# Mutations in a minibinder against a Variovorax DUF3135 protein

A phenylalanine in a glycine-rich loop is the most distinctive residue of this site on the target, a DUF3135 domain-containing protein from Variovorax. The rest of the site mixes helices and loops, with both hydrophobic and charged side chains.

Target sequence: MAQRAPLGGLKPMLDLDHPQSRHVLEAARIEDLIRKQLLAWRDDAAAEAVARAQVLQVLLPQLDALNAAHFGASKKIARTLDALRRAMQGDSADAAWRAFLVLDGPGDNFGTWGI

The binder has 64 residues and three helices.

Starting sequence: ESLFEQALPLVKKNLPEETDEEAAKIILAVKKQVVKEYGEGFTKKQFLDRLRSVIPMVRAYLDQ

Backbone model:
């Protein structure tokens, strides 16, 4: 791959010193996987067991670990993850979806992880 | 879909040679500027307008 100019040359006009950027990306990727599971469950009740297992046993623990390791164990993030966890333990796909929308963030703000 | 998630494809469309992490750094840099100017309660328009002004600056830098 051809060498390109490093973005550091923009430093006087643009502060690019954001070591959290890869962790915000990782959180977004995990949230996308959660979204896909919840949409599958909402669209097909037969997907409930798979969606619950994936979200509770795999994806939420990954977000918990990300919060602890790279977001200072933020209580705001933890409360949002706990709300989704509790909704996933229930039997309502709509309740889980609503809890996920809080984690995902409304389209007019930067989202849970972009702080 | 958060503003971060909306911004990522916009940056990648205009700066396709940058990695996702580099694009994320640009997005977070723009957020910092918008927070400094407008506060934490900034609007979607304030953020996107700033991002749209920054992207051509980065494009020009990369093209020189």
């Amino acid at each position: 791959m051809a060498q390109r100019a490093p973005l550091g040359g923009l430093k006087p006009m643009l502060d690019l010193d954001h070591p959290q950027s890869r962790h915000v990306l990782e959180a977004a990727r995990i949230e996308d996987l959660i979204r896909k599971q919840l949409l599958a469950w909402r669209d097909d009740a037969a997907a409930e067991a798979v969606a619950r297992a994936q979200v509770l046993q795999v994806l939420l623990p990954q977000l918990d670990a990300l919060n602890a390791a790279h977001f200072g164990a933020s209580k705001k993030i933890a409360r949002t993850l706990d709300a989704l966890r509790r909704a996933m333990q229930g039997d309502s796909a709509d309740a889980a979806w609503r809890a996920f929308l809080v984690l995902d963030g409304p389209g007019d703000n930067f989202g849970t992880w972009g702080i | 879909e958060s503003l971060f998630e909306q911004a990522l494809p916009l940056v990648k469309k205009n700066l396709p040679e940058e990695t996702d992490e580099e694009a994320a750094k640009i997005i977070l840099a723009v957020k910092k500027q918008v927070v400094k100017e407008y506060g934490e309660g900034f609007t979607k328009k304030q953020f996107l307008d700033r991002l749209r002004s920054v992207i051509p600056m980065v494009r020009a830098y990369l093209d020189q």

Each step mutates the reference, meaning the best binder so far, and is compared with it. All structures and binding effects are model predictions, so experiments might show something different.

1. We begin with glutamate 18 to leucine, in a binder loop. The starting design cannot be placed reliably on the target, so the glutamate's contacts are unknown. The variant is predicted to bind better and becomes the reference. Leu18 rests against target Leu7, a hydrophobic neighbour that presumably suits it better than it suits a carboxylate.

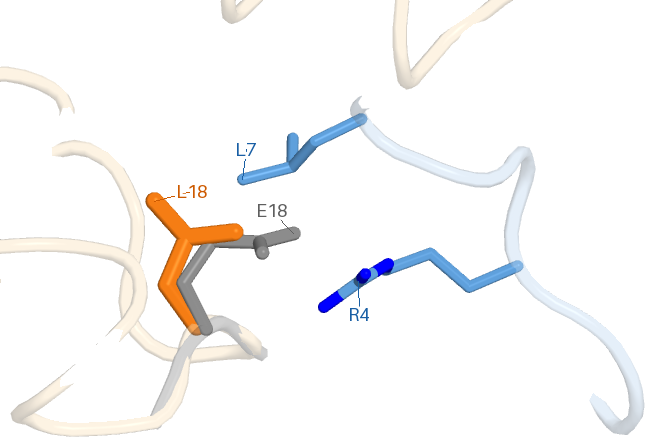
Glutamate 18 to leucine near target Arg4 and Leu7, with the old side chain gray, the new one orange and target residues blue. Dashes in these pictures mark polar contacts in a single prediction; the text follows the consensus of the predictions, so the two can differ.

2. Glutamine 33 to lysine changes a helix 2 residue that hydrogen-bonds to the backbone of target Met13. Predicted affinity holds about level, and the reference stays. Lysine keeps that bond and adds packing against target Leu14, so a long, flexible donor of either kind seems to serve.

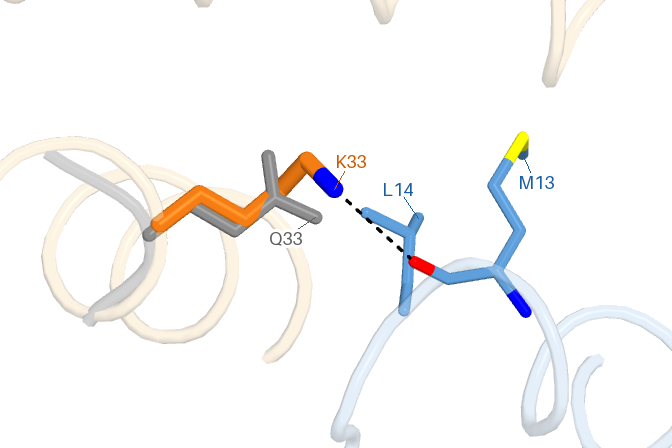
Glutamine 33 to lysine, beside target Met13 and Leu14.

3. Glutamate 22 to aspartate shortens a helix 2 side chain that forms a salt bridge with target Arg4 and lies against target Leu7. The variant is expected to bind less tightly than the reference. Its placement becomes uncertain. Since the charge is unchanged, the missing methylene may be needed to reach both partners.

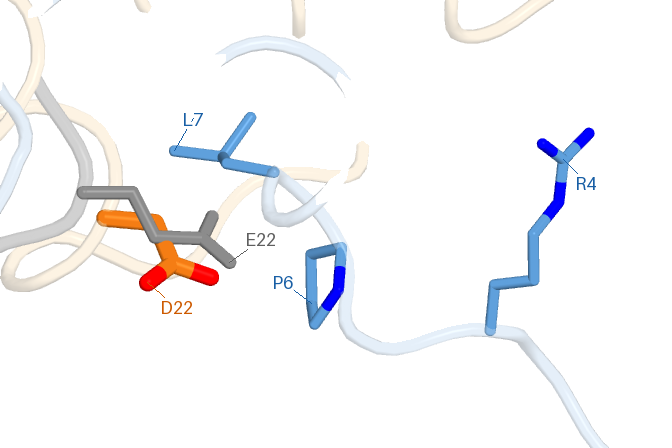
Glutamate 22 to aspartate, with target Arg4, Pro6 and Leu7.

4. Leucine 28 to serine and glutamine 33 to isoleucine come together in helix 2. The leucine contacts target His18 and Ser21, while the glutamine bonds to the target's Met13 backbone. Computationally, the pair compares very unfavorably with the reference. No dependable binding mode emerges. Serine gives up hydrophobic bulk and isoleucine has no side-chain donor, but this step cannot apportion the loss.

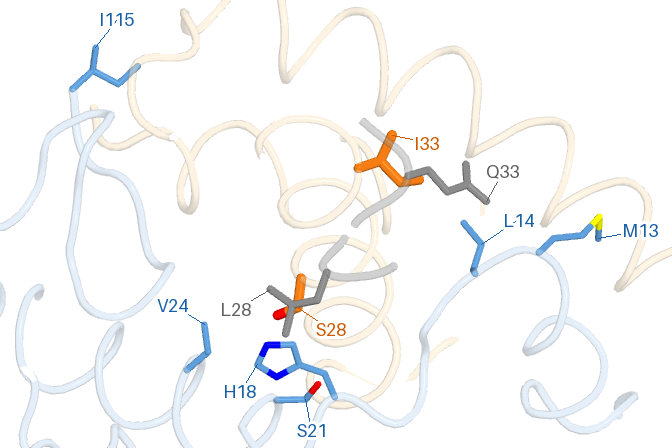
Leucine 28 to serine and glutamine 33 to isoleucine, near target Met13, Leu14, His18 and Ser21.

5. Leucine 28 to serine is now made alone, replacing the side chain against target His18 and Ser21. The computed verdict is strongly destabilizing for binding. Again the binder has no clear placement. The serine is enough to cause a large loss, probably because it is too small and polar to cover this surface.

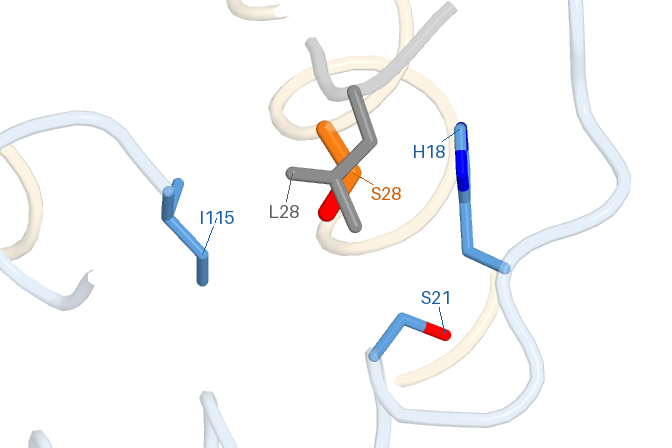
Leucine 28 to serine, with target His18, Ser21 and Ile115.

6. Serine 2 to tryptophan enlarges a residue at the binder's N-terminus that touches target Phe110. The predicted effect on binding is a large reduction. The complex is too uncertain to assign new contacts, though an indole may simply not fit so close to the target loop.

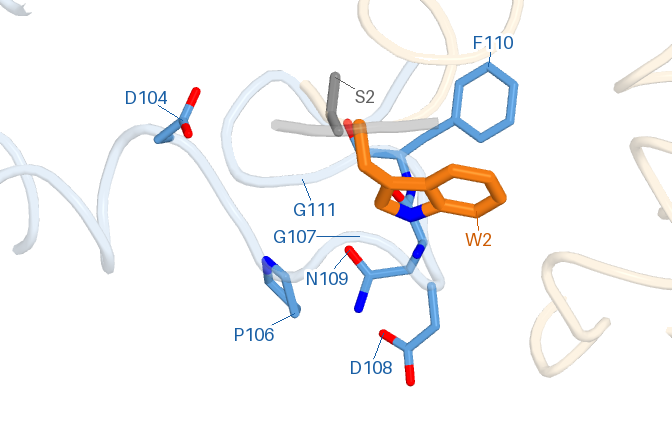
Serine 2 to tryptophan, overlaid on the reference pose, with target Asp104 and Pro106 through Gly111.

7. Leucine 28 to tyrosine is paired with lysine 32 to asparagine in helix 2. The leucine meets target His18 and Ser21, and the lysine forms a salt bridge with target Asp15. In the model this variant binds far worse, with no well-defined position. Asparagine cannot keep the ion pair, and the tyrosine hydroxyl may be awkward to bury; either could be responsible.

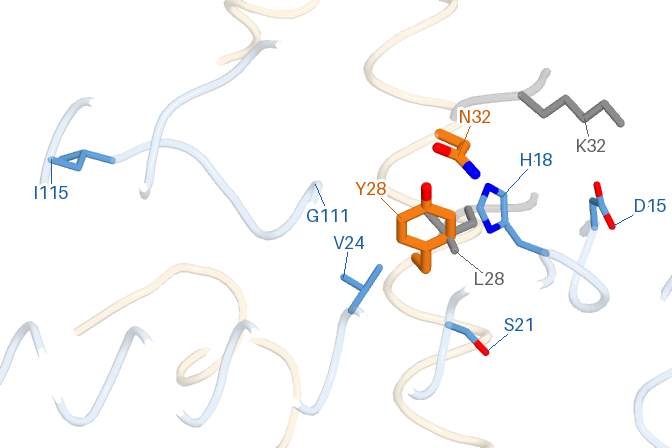
Leucine 28 to tyrosine and lysine 32 to asparagine, near target Asp15, His18, Ser21 and Val24.

8. Glutamine 33 to tyrosine returns to the residue bonded to the target's Met13 backbone. As a result of the mutation, predicted affinity decreases. Tyr33 makes no lasting contact with the target. Glutamine and lysine both supply the hydrogen bond, and the rigid ring probably cannot bring its hydroxyl to the same spot.

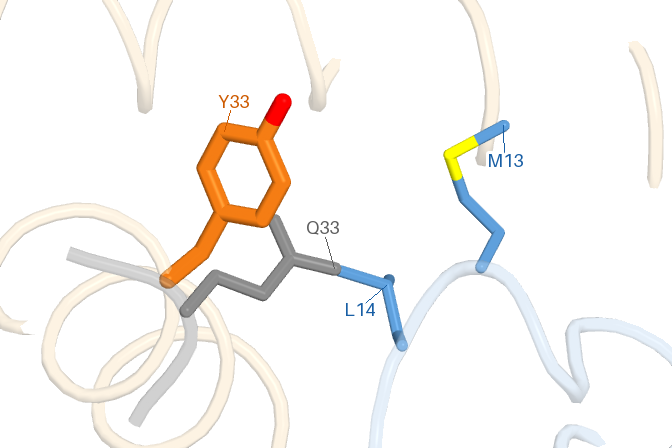
Glutamine 33 to tyrosine, beside target Met13 and Leu14.

9. Glutamate 21 to aspartate shortens a helix 2 residue lying against target Arg22. The variant is expected to bind more tightly than the reference, and replaces it. Asp21 hydrogen-bonds to the target's Ser21 and Arg22 backbone, while binder Lys25 settles against target His18 and Ser21. The shorter acid may allow a closer approach.

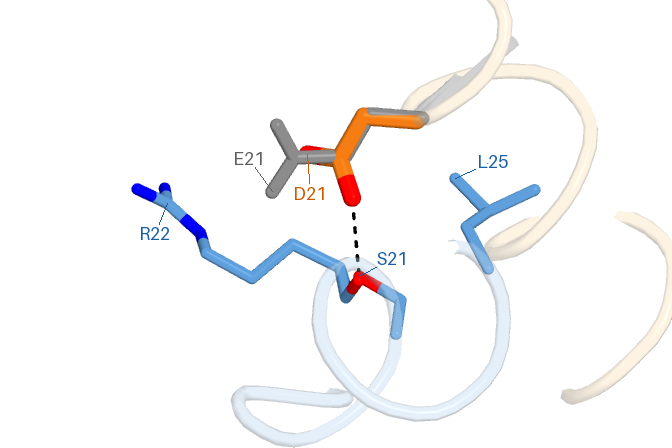
Glutamate 21 to aspartate, with target Ser21, Arg22 and Leu25.

10. Lysine 25 to histidine alters the helix 2 residue now touching target His18 and Ser21. Computed binding compares very poorly with the reference. There is no trustworthy arrangement to inspect, but a short, rigid imidazole may fit badly where a lysine can bend.

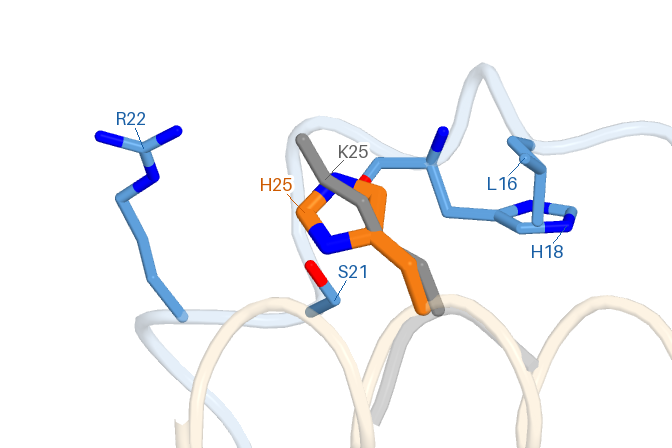
Lysine 25 to histidine, among target Leu16, His18, Ser21 and Arg22.

11. Glutamate 5 to lysine, in helix 1, accompanies leucine 28 to phenylalanine. The glutamate pairs with target Arg35 but sits near the target acids Glu31 and Asp104; the leucine contacts target His18 and Ser21. The predicted verdict is strongly stabilizing for binding, and both mutations enter the reference. Lys5 forms salt bridges with both acids, bonds to the target's Asp104 backbone and lies along its Ala28, which plausibly outweighs repulsion from Arg35. Phe28 keeps the leucine's partners and extends to target Val24 and Phe110. Elsewhere, binder Ile26 meets target Leu7, while binder Lys25 loses its packing and Asp21 its bond to target Ser21. Neither mutation can take sole credit.

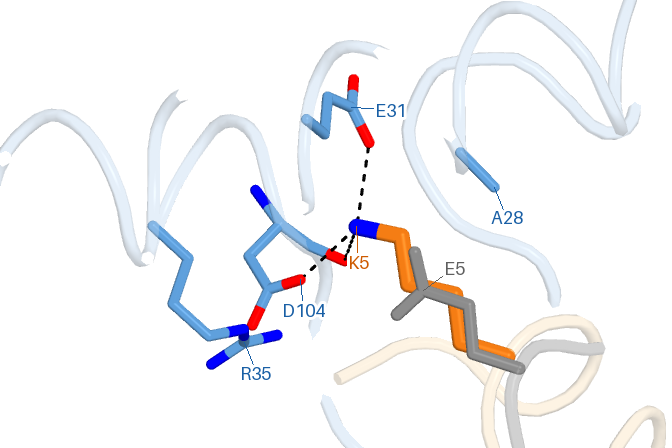
Glutamate 5 to lysine, with target Ala28, Glu31, Arg35 and Asp104.

12. Lysine 5 to phenylalanine replaces the amine bridging target Glu31 and Asp104. The modelled effect is a steep reduction in binding. The ring touches only target Asp32, and binder Glu1 and Leu3 lose contacts with the target loop, although binder Phe42 gains target Asn109. A neutral ring seems a poor match for this acidic patch.

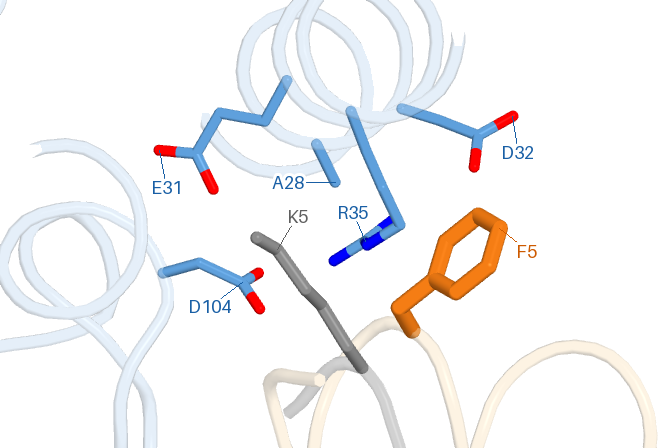
Lysine 5 to phenylalanine, near target Glu31, Asp32, Arg35 and Asp104.

13. Lysine 5 to arginine puts a different cation at the position between target Glu31 and Asp104. This variant is predicted to bind far worse. Arg5 pairs with target Asp32 and Asp104, leaving Glu31, and binder Ser2 loses its backbone bond to Asp104. Positive charge is apparently insufficient; lysine's length and compact tip probably matter too.

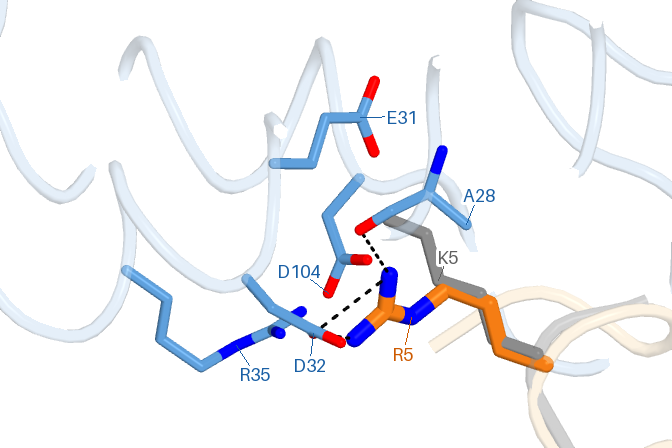
Lysine 5 to arginine, near target Ala28, Glu31, Asp32 and Asp104.

14. Serine 2 to arginine changes a residue that touches target Phe110 and bonds backbone to backbone with target Asp104. Computed affinity falls sharply as a result. Arg2 gains salt bridges to target Glu31 and Asp104, but the backbone bonds from binder positions 1 and 2 disappear, and nearby binder residues meet target Trp113. Together with the tryptophan result, this suggests that bulk here unseats the N-terminus.

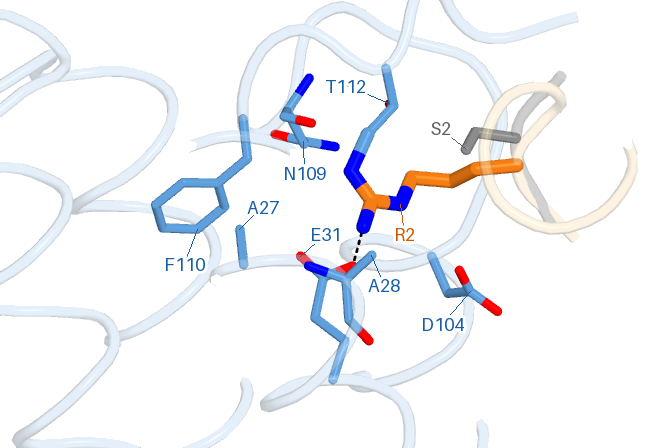
Serine 2 to arginine, with target Glu31, Asp104, Phe110 and Thr112.

15. Aspartate 21 to asparagine neutralizes a residue that now only grazes target Arg22 and Leu25. The variant is expected to bind much less tightly than the reference. Asn21 makes similarly faint contact, while the distant binder residues Glu1 and Ser2 lose interactions with the target loop. Attraction to target Arg22 may matter, but the local contacts do not explain so large a loss.

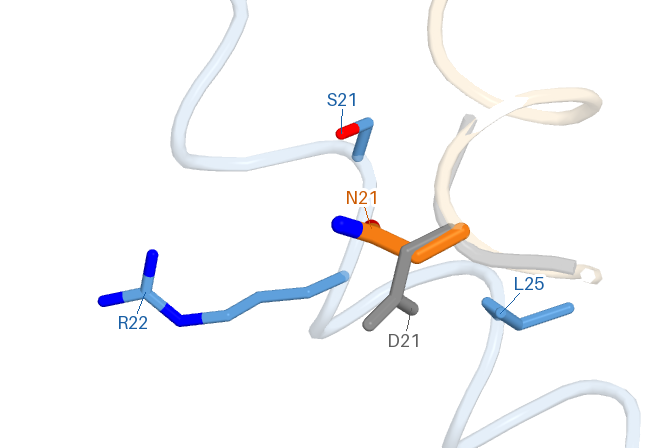
Aspartate 21 to asparagine, beside target Ser21, Arg22 and Leu25.

16. Alanine 24 to leucine, in helix 2, is combined with tyrosine 61 to leucine, in helix 3. The alanine just brushes target Ser21; the tyrosine covers target Ala5, Pro6, Gly9 and Leu10 and bonds to the backbone there. Computationally, the pair binds much less favorably than the reference. Leu24 adds packing on target Ser21, Val24 and Leu25, but Leu61 loses target Pro6 and the hydrogen bonds, and binder Glu1 loses its bonds too. The missing hydroxyl is a plausible cause, though neither mutation is tested alone.

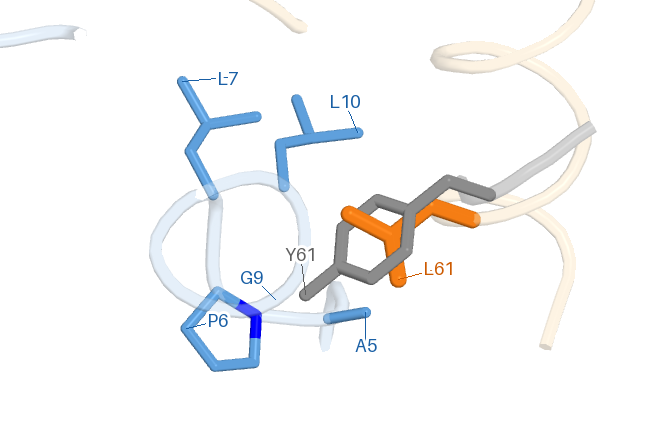
Tyrosine 61 to leucine, against target Ala5, Pro6, Leu7, Gly9 and Leu10.

17. Glutamate 1 to aspartate comes with leucine 18 to phenylalanine. The glutamate's backbone bonds to target Asp104 and Gly105, and the leucine now only skims target Arg4 and Leu7. The modelled verdict is heavily destabilizing for binding. Phe18 packs against both its neighbours, but Asp1 loses the bonds and brings its charge near target Asp104. Binder Ser2 and Leu3 also change partners, so repulsion may displace the N-terminus, although a contribution from Phe18 cannot be excluded.

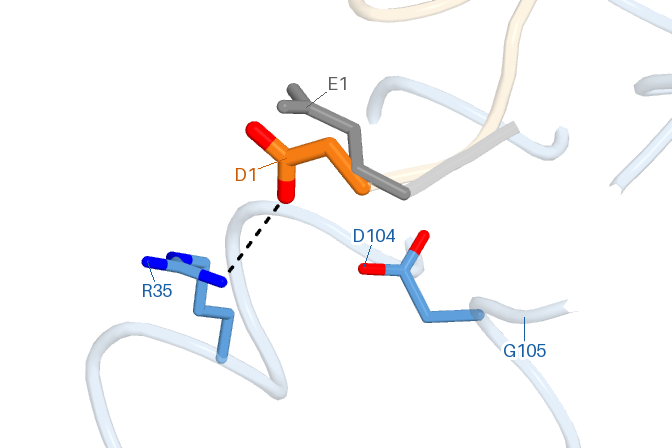
Glutamate 1 to aspartate, with target Arg35, Asp104 and Gly105.

18. Alanine 29 to serine and lysine 31 to isoleucine both fall in helix 2. The alanine touches target Leu14 and bonds through its backbone to target His18; the lysine lies on target Phe110 and bonds to the target's Gly114 backbone. The predicted effect is a large drop in binding. The binder adopts a different pose, with Ser29 against target Trp113 and Ile31 lacking a stable partner. Either added polarity at 29 or the lost amine at 31 could drive the shift.

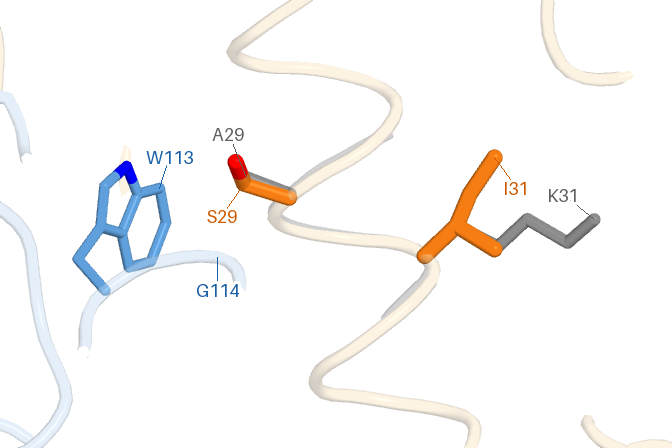
Alanine 29 to serine and lysine 31 to isoleucine, with the old binder overlaid on the new pose near target Trp113 and Gly114.

19. Alanine 29 to arginine lengthens the residue beside target Leu14 and His18. By prediction, this variant binds far worse. Arg29 touches target Leu14 and Asp15, but the bond to His18 is gone. Binder Ile26 also loses target Leu7, and binder Gln33 its bond to target Met13, as though the larger side chain wedges helix 2 away.

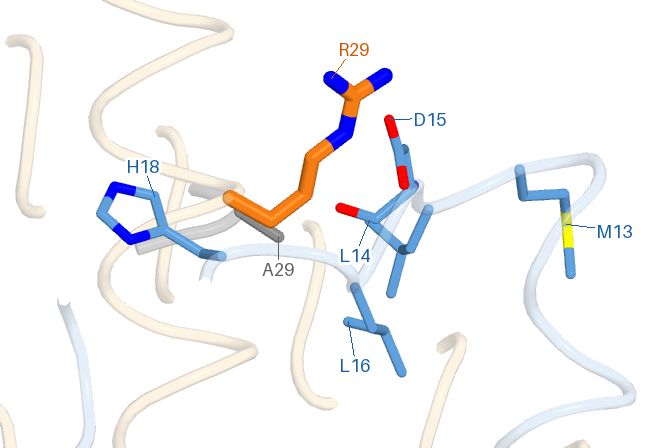
Alanine 29 to arginine, among target Met13, Leu14, Asp15, Leu16 and His18.

The best design is the one from step 11, carrying glutamate 5 to lysine, glutamate 18 to leucine, glutamate 21 to aspartate and leucine 28 to phenylalanine. It is predicted to bind far better than the start, with a confidently modelled interface.

Final sequence: ESLFKQALPLVKKNLPELTDDEAAKIIFAVKKQVVKEYGEGFTKKQFLDRLRSVIPMVRAYLDQ

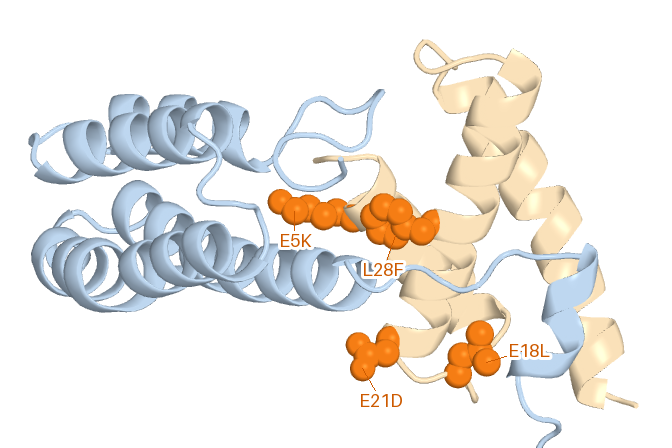
The final complex, with the target pale blue, the binder pale orange and side chains that differ from the start as orange spheres.

The predictions favor a binder that surrounds target Phe110 with hydrophobic surface, here from Leu3, Phe4, Ile27, Phe28, Phe42, Phe47 and the stem of Lys31. They also favor an N-terminal backbone hydrogen-bonded to the same target loop, with a small residue at binder position 2 and specifically lysine at 5, between target Glu31 and Asp104.

Along binder helix 2, the preference is for aspartate at 21, the longer glutamate at 22 for target Arg4, a large hydrophobe at 28, alanine at 29 and a flexible donor at 33. Leucine is preferred to glutamate at loop position 18. The binder's Lys31, Lys32 and Tyr61 make polar contacts that look worth keeping, though each is changed only in combination.

The predictions argue against bulk at binder positions 2 and 29, histidine at 25, serine at 28 and tyrosine at 33. They also counsel care with conservative swaps at 5, 21 and 22, and with any new side-chain contact gained at the cost of the N-terminal backbone bonds.